Mutating a nanobody against a helix and loop of RecX

This site on the regulatory protein RecX from Actinomycetota posed a mixed chemical problem. Aromatic and aliphatic side chains lay among charged ones, across helices and an adjoining loop, so a binder had to cover greasy surface while accommodating polar groups. All structures and binding outcomes here were computed rather than measured.

Target sequence: MLTHLKARGVEDQVANATIFRLQEAGLVNDLEFAKAWTESRHNHKKISKRVIATELRQKGVEQEQILEALETIDDGAEYQSAFSLAMKKYATMSRLESDVQIRRIQSLLQRKGFAFPVITQVIRDLGIGTEFND

Starting nanobody: EVQLVESGGGLVQPGGSLRLSCAASGRIPDSGAMGWFRQAPGKGRELVASIKLIIDETYYPDSVEGRFTISRDNAKRMVYLQMNSLRAEDTAVYYCAAKTEDVGGELITYWGQGTQVTVSS

Numbering is sequential along each chain and follows no antibody scheme. Each variant was made from, and compared with, the best design so far, called the template.

Lys52Leu+Glu57Ile changed two CDR2 residues that hydrogen-bonded to target Tyr90. The lysine also touched target Gly127 and formed a salt bridge with Glu131. Computed binding went down sharply, and no reliable pose emerged. Replacing both polar groups with hydrocarbon may have left their partners unsatisfied.

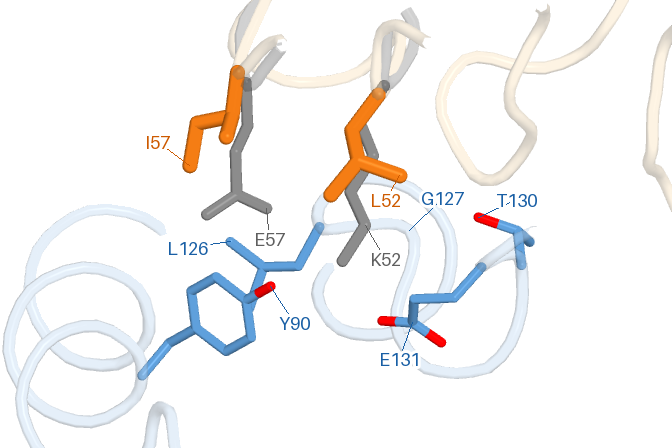
Lys52Leu+Glu57Ile is laid onto the template's pose near target Tyr90 and Glu131, with old side chains gray, new ones orange and target residues blue. Throughout, dashed lines are the polar contacts of just the one model drawn; only those that persist from model to model count as bonds in the text.

Ser31Asn+Glu101Phe+Gly105Tyr altered a CDR1 serine lying against target Arg124 and Asp125, a CDR3 glutamate paired with Arg124, and a CDR3 glycine with no steady contact. The variant scored above the start and became the template. Asn31 made hydrogen bonds to target Thr130 and the Arg124 backbone, Phe101 covered target Gly127, Ile128 and Thr130, and Tyr105 lay against Arg124. Broader coverage of the loop probably outweighed the salt bridges lost by binder residues 101 and 52, though no mutation was isolated.

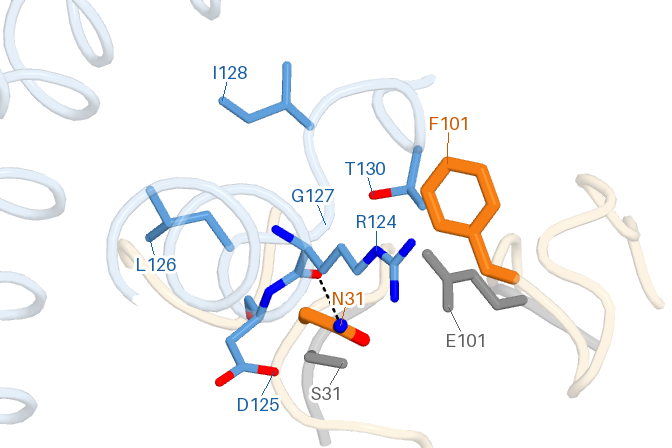
Ser31Asn+Glu101Phe is shown beside target Arg124, Gly127 and Thr130, with the old binder laid onto the new pose.

Ile55Tyr+Tyr59Asn changed CDR2, where Ile55 touched target Met87, Tyr90 and Ala91, and Tyr59 met target Arg95 and Asp134. The result was a predicted loss. Tyr55 no longer reached Ala91, and Asn59 had no steady partner, suggesting poorer coverage at both positions.

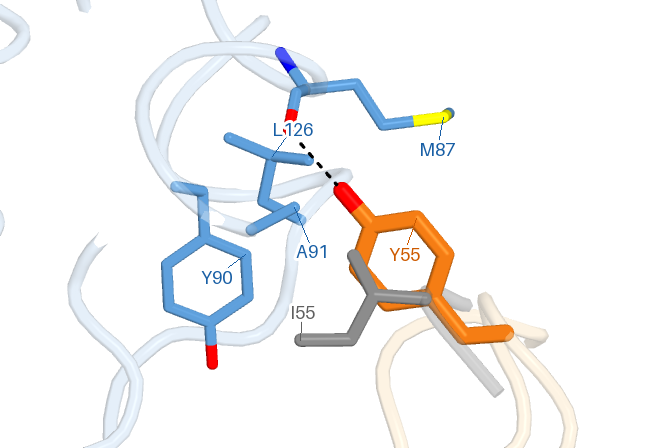
Ile55Tyr is shown with target Met87, Tyr90 and Ala91.

Ala33Val+Lys52Phe enlarged a CDR1 alanine beside target Phe132 and replaced the lysine, now hydrogen-bonded to target Thr130 and the Leu126 and Gly127 backbone. This variant scored far below the template and could not be placed with confidence. A phenyl ring cannot supply those bonds, and valine may have crowded Phe132.

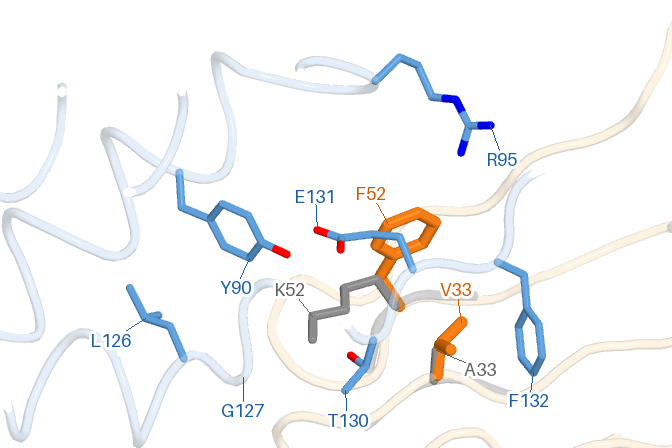
Ala33Val+Lys52Phe is laid onto the template's pose near target Tyr90, Thr130 and Phe132.

Asn31Gln+Gly32Ser lengthened the amide bonded to the target's Arg124 backbone and replaced a CDR1 glycine that grazed Thr130. Computed binding went down. Both new residues only brushed the target, so glutamine's extra methylene probably put the amide out of register with the backbone.

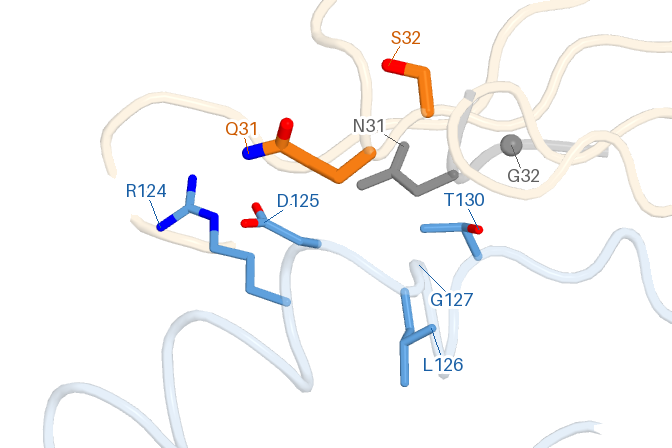
Asn31Gln+Gly32Ser is shown with target Arg124, Asp125 and Thr130.

Gly32Ala+Ala33Ser changed the same glycine and the alanine against target Phe132. A predicted gain followed, and both mutations were kept. Ala32 remained peripheral, while Ser33 retained the Phe132 contact and hydrogen-bonded to the backbone and side chain of target Thr130. Adding these bonds with little bulk was the likeliest benefit, although alanine might also have stiffened CDR1.

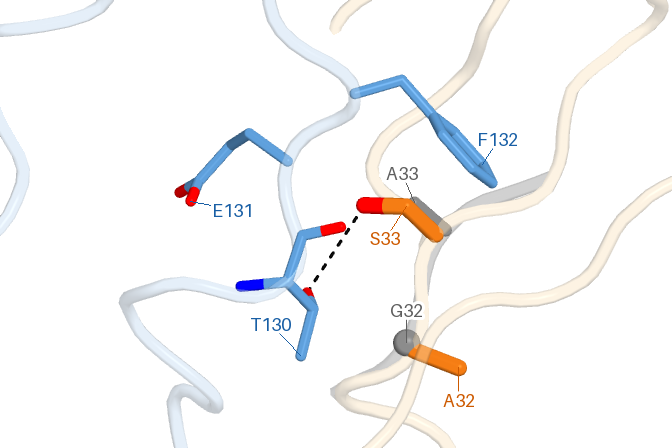
Gly32Ala+Ala33Ser is shown with target Thr130, Glu131 and Phe132.

Met34Ile+Ile55Leu replaced a CDR1 methionine that scarcely reached target Phe132 and the isoleucine on target Met87, Tyr90 and Ala91. It scored below the template. The mutated positions kept their partners, but binder Asn31 lost contacts with target Asp125, Leu126 and Gly127. The altered shapes may have disturbed the fit indirectly.

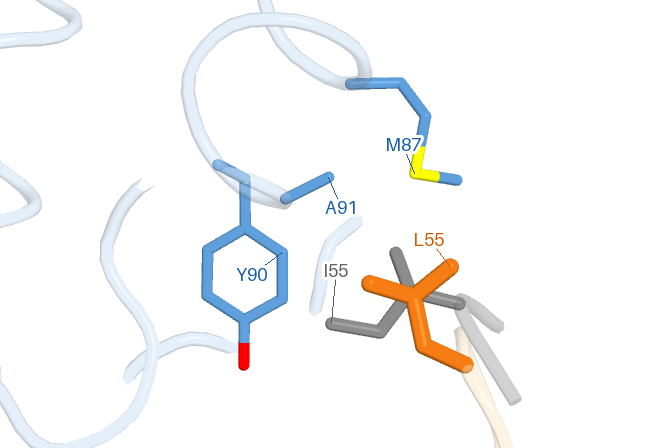
Ile55Leu is shown against target Met87, Tyr90 and Ala91.

Glu57Ser+Thr100Leu shortened a glutamate hydrogen-bonded to target Ser94 and replaced a CDR3 threonine that skimmed Thr130. Computed binding went up, making this the template. Ser57 kept the hydrogen bond and Leu100 stayed marginal, so the contacts did not explain the gain.

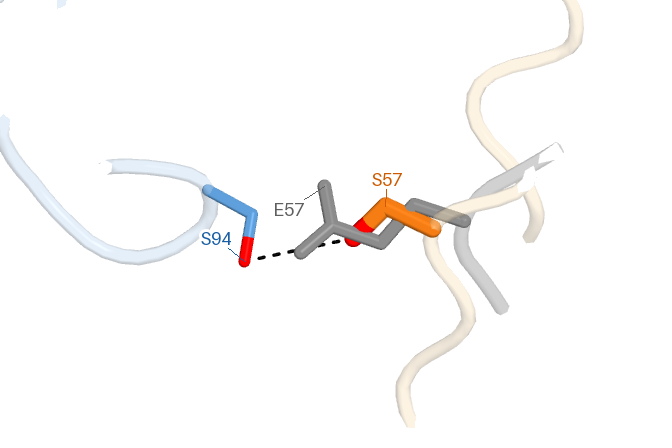
Glu57Ser is shown beside target Ser94.

Ala98Pro+Phe101Leu altered CDR3, where Ala98 grazed target Phe132 and Phe101 covered target Gly127 and Thr130. The predicted loss was large. Leu101 held only Thr130, and binder Ala97 lost its contact with Phe132. Leucine probably covered the loop less well than a flat ring, while proline may have distorted the neighboring backbone.

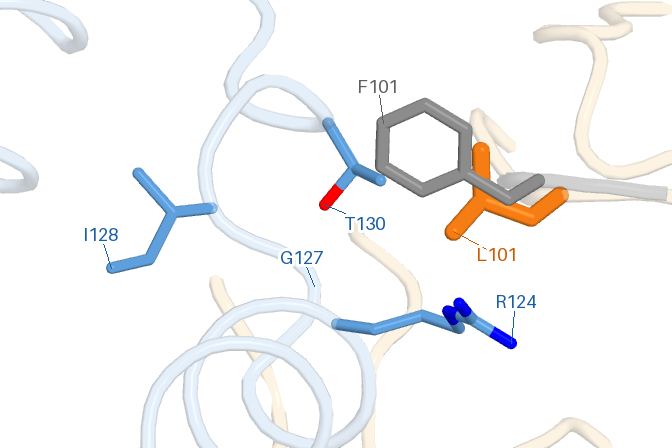
Phe101Leu is shown with target Gly127, Ile128 and Thr130.

Ser33Leu+Leu107Glu replaced two partners of target Thr130, the hydrogen-bonding serine and a CDR3 leucine resting against it. Computed binding went down steeply. The pose shifted, Leu33 met target Glu131 and Phe132, Glu107 hardly reached Thr130, and binder Asn31 lost its bond to target Arg124. Bulk in place of a hydroxyl and charge in place of hydrocarbon probably loosened the hold on the loop.

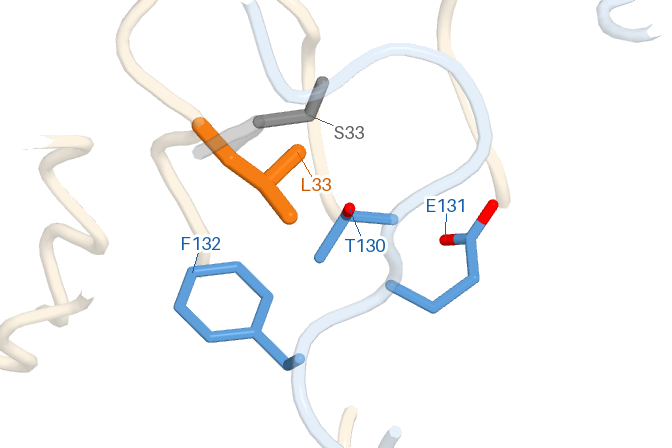
Ser33Leu is shown with target Thr130, Glu131 and Phe132.

Tyr59Trp+Phe101Val exchanged the rings lying on target Arg95 and on target Gly127 and Thr130, respectively. The pair scored below the template. Trp59 met target Asn133 instead, and Val101 only brushed Thr130, again suggesting that a smaller aliphatic group could not span the loop.

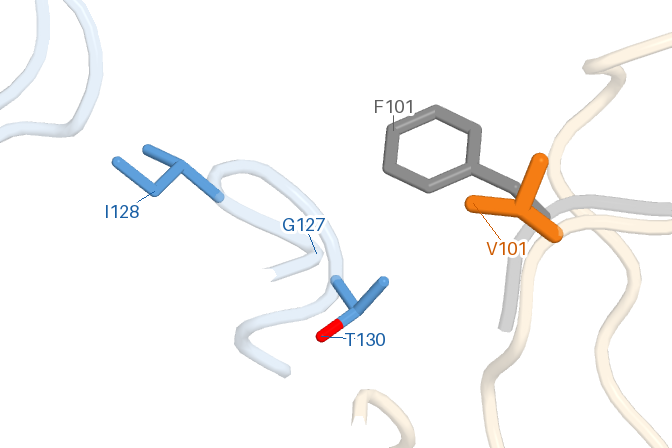
Phe101Val is shown with target Gly127, Ile128 and Thr130.

Gly35Asp+Ser50Glu+Tyr105Leu changed a CDR1 glycine grazing target Phe132, a CDR2 serine against that ring, and the tyrosine on target Arg124. A large predicted loss followed, with no dependable pose. Two carboxylates beside a hydrophobic ring were a plausible cause, though removing the tyrosine could have contributed.

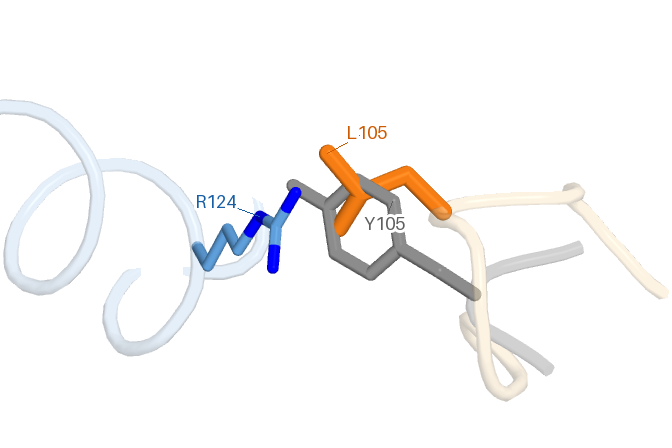
Tyr105Leu is laid onto the template's pose beside target Arg124.

Met34Ile+Lys52Thr revisited the methionine near target Phe132 and the lysine that touched target Tyr90 and bonded to Leu126, Gly127 and Thr130. Computed binding went up, and both mutations were carried forward. Thr52 lay against target Tyr90 and Glu131 without the lysine's hydrogen bonds. Binder Ile54, Phe101 and Thr109 gained contacts with target Tyr90, Ile128 and Phe132, respectively. A compact polar residue may have allowed closer seating than lysine, leucine or phenylalanine, but the share due to Ile34 remained unknown.

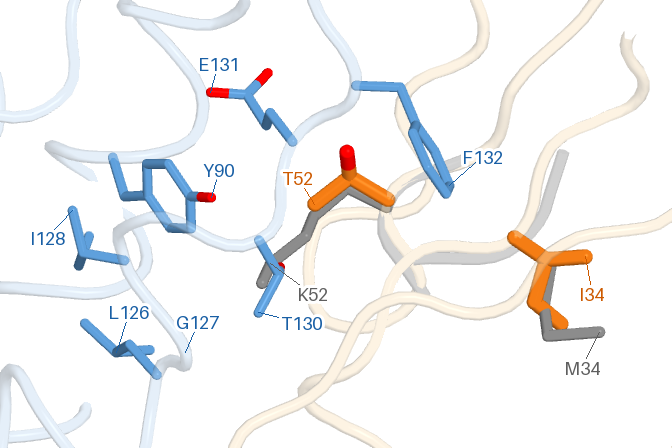
Met34Ile+Lys52Thr is shown with target Tyr90, Glu131 and Phe132.

Tyr59Trp+Thr109Trp enlarged the tyrosine on target Arg95 and the CDR3 threonine on target Phe132. The variant scored far below the template, and its placement was uncertain. There may have been too little room for one or both indoles.

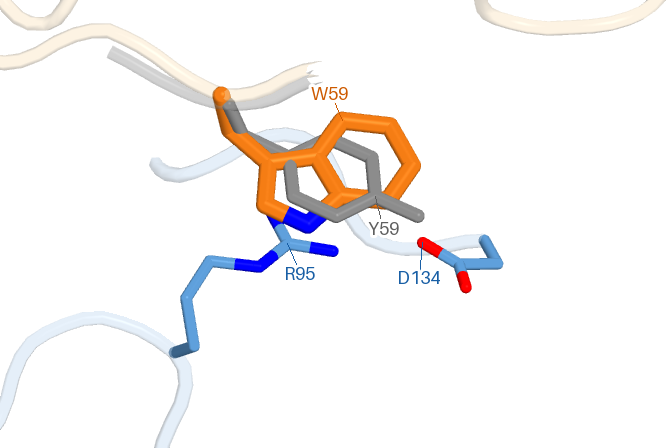
Tyr59Trp is laid onto the template's pose near target Arg95 and Asp134.

Ile54Leu+Leu107Met changed a CDR2 isoleucine touching target Phe83, Tyr90 and Leu126, and the leucine on target Gly129 and Thr130. Computed binding went down sharply, leaving no reliable pose to explain why. Both mutations preserved hydrophobicity, so exact shape may have mattered.

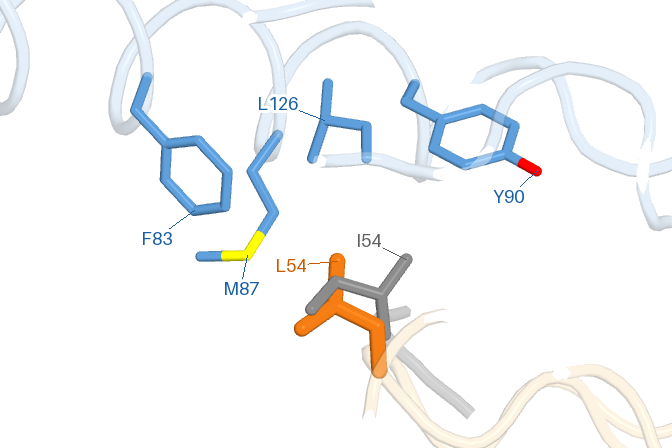
Ile54Leu is laid onto the template's pose near target Phe83, Tyr90 and Leu126.

Ser50Asp+Ser57Tyr replaced one serine against target Phe132 and another that by now only grazed target Ser94. It brought a large predicted loss and no trustworthy pose. As with Ser50Glu, burying an acid beside Phe132 was a likely cost, although the tyrosine's bulk could not be excluded.

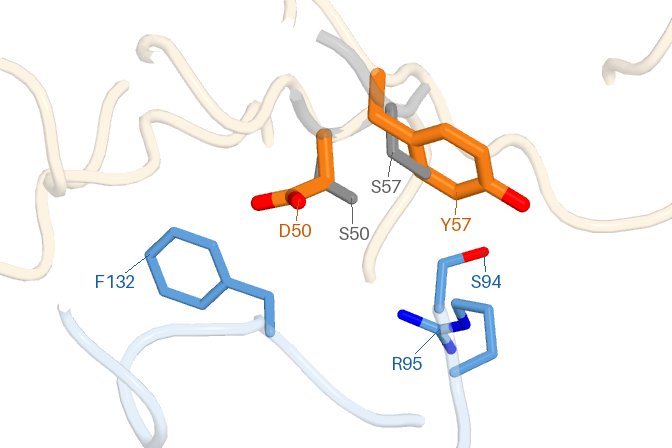
Ser50Asp+Ser57Tyr is laid onto the template's pose near target Ser94 and Phe132.

The best design overall carried Ser31Asn+Gly32Ala+Ala33Ser+Met34Ile+Lys52Thr+Glu57Ser+Thr100Leu+Glu101Phe+Gly105Tyr. It scored far above the start, with a confidently predicted interface.

Final nanobody: EVQLVESGGGLVQPGGSLRLSCAASGRIPDNASIGWFRQAPGKGRELVASITLIIDSTYYPDSVEGRFTISRDNAKRMVYLQMNSLRAEDTAVYYCAAKLFDVGYELITYWGQGTQVTVSS

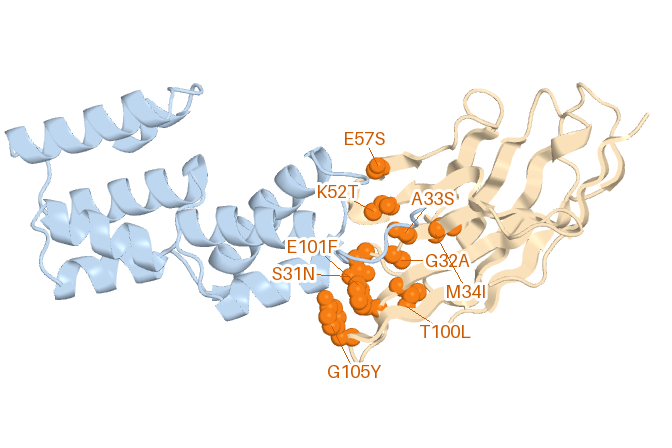
The whole final complex is shown with RecX pale blue, the nanobody pale orange and side chains that differ from the start as orange spheres.

The predictions favored a binder that held the target's Arg124 to Phe132 stretch through short polar groups and close packing. Binder Asn31 and Ser33 supplied hydrogen bonds, as did Lys99 to the target's Glu131 backbone. Aromatic rings at binder positions 101 and 105 covered the loop and target Arg124, with Leu107 beside target Thr130. Binder Phe37, Leu47, Ser50, Ala97, Lys99 and Thr109 surrounded target Phe132. Near target Tyr90, the favored binder residues were a compact threonine at 52 and isoleucines at 54 and 55, with Tyr59 reaching target Arg95.

Salt bridges appeared dispensable, since neither original one survived. Predicted losses accompanied acids at binder position 50, large hydrophobic groups at 33, 52 or 109, a longer amide at 31, smaller aliphatic residues at 101, and replacements at 54, 55, 59 or 107. Because mutations were always tested in combination, each of these preferences remained an inference.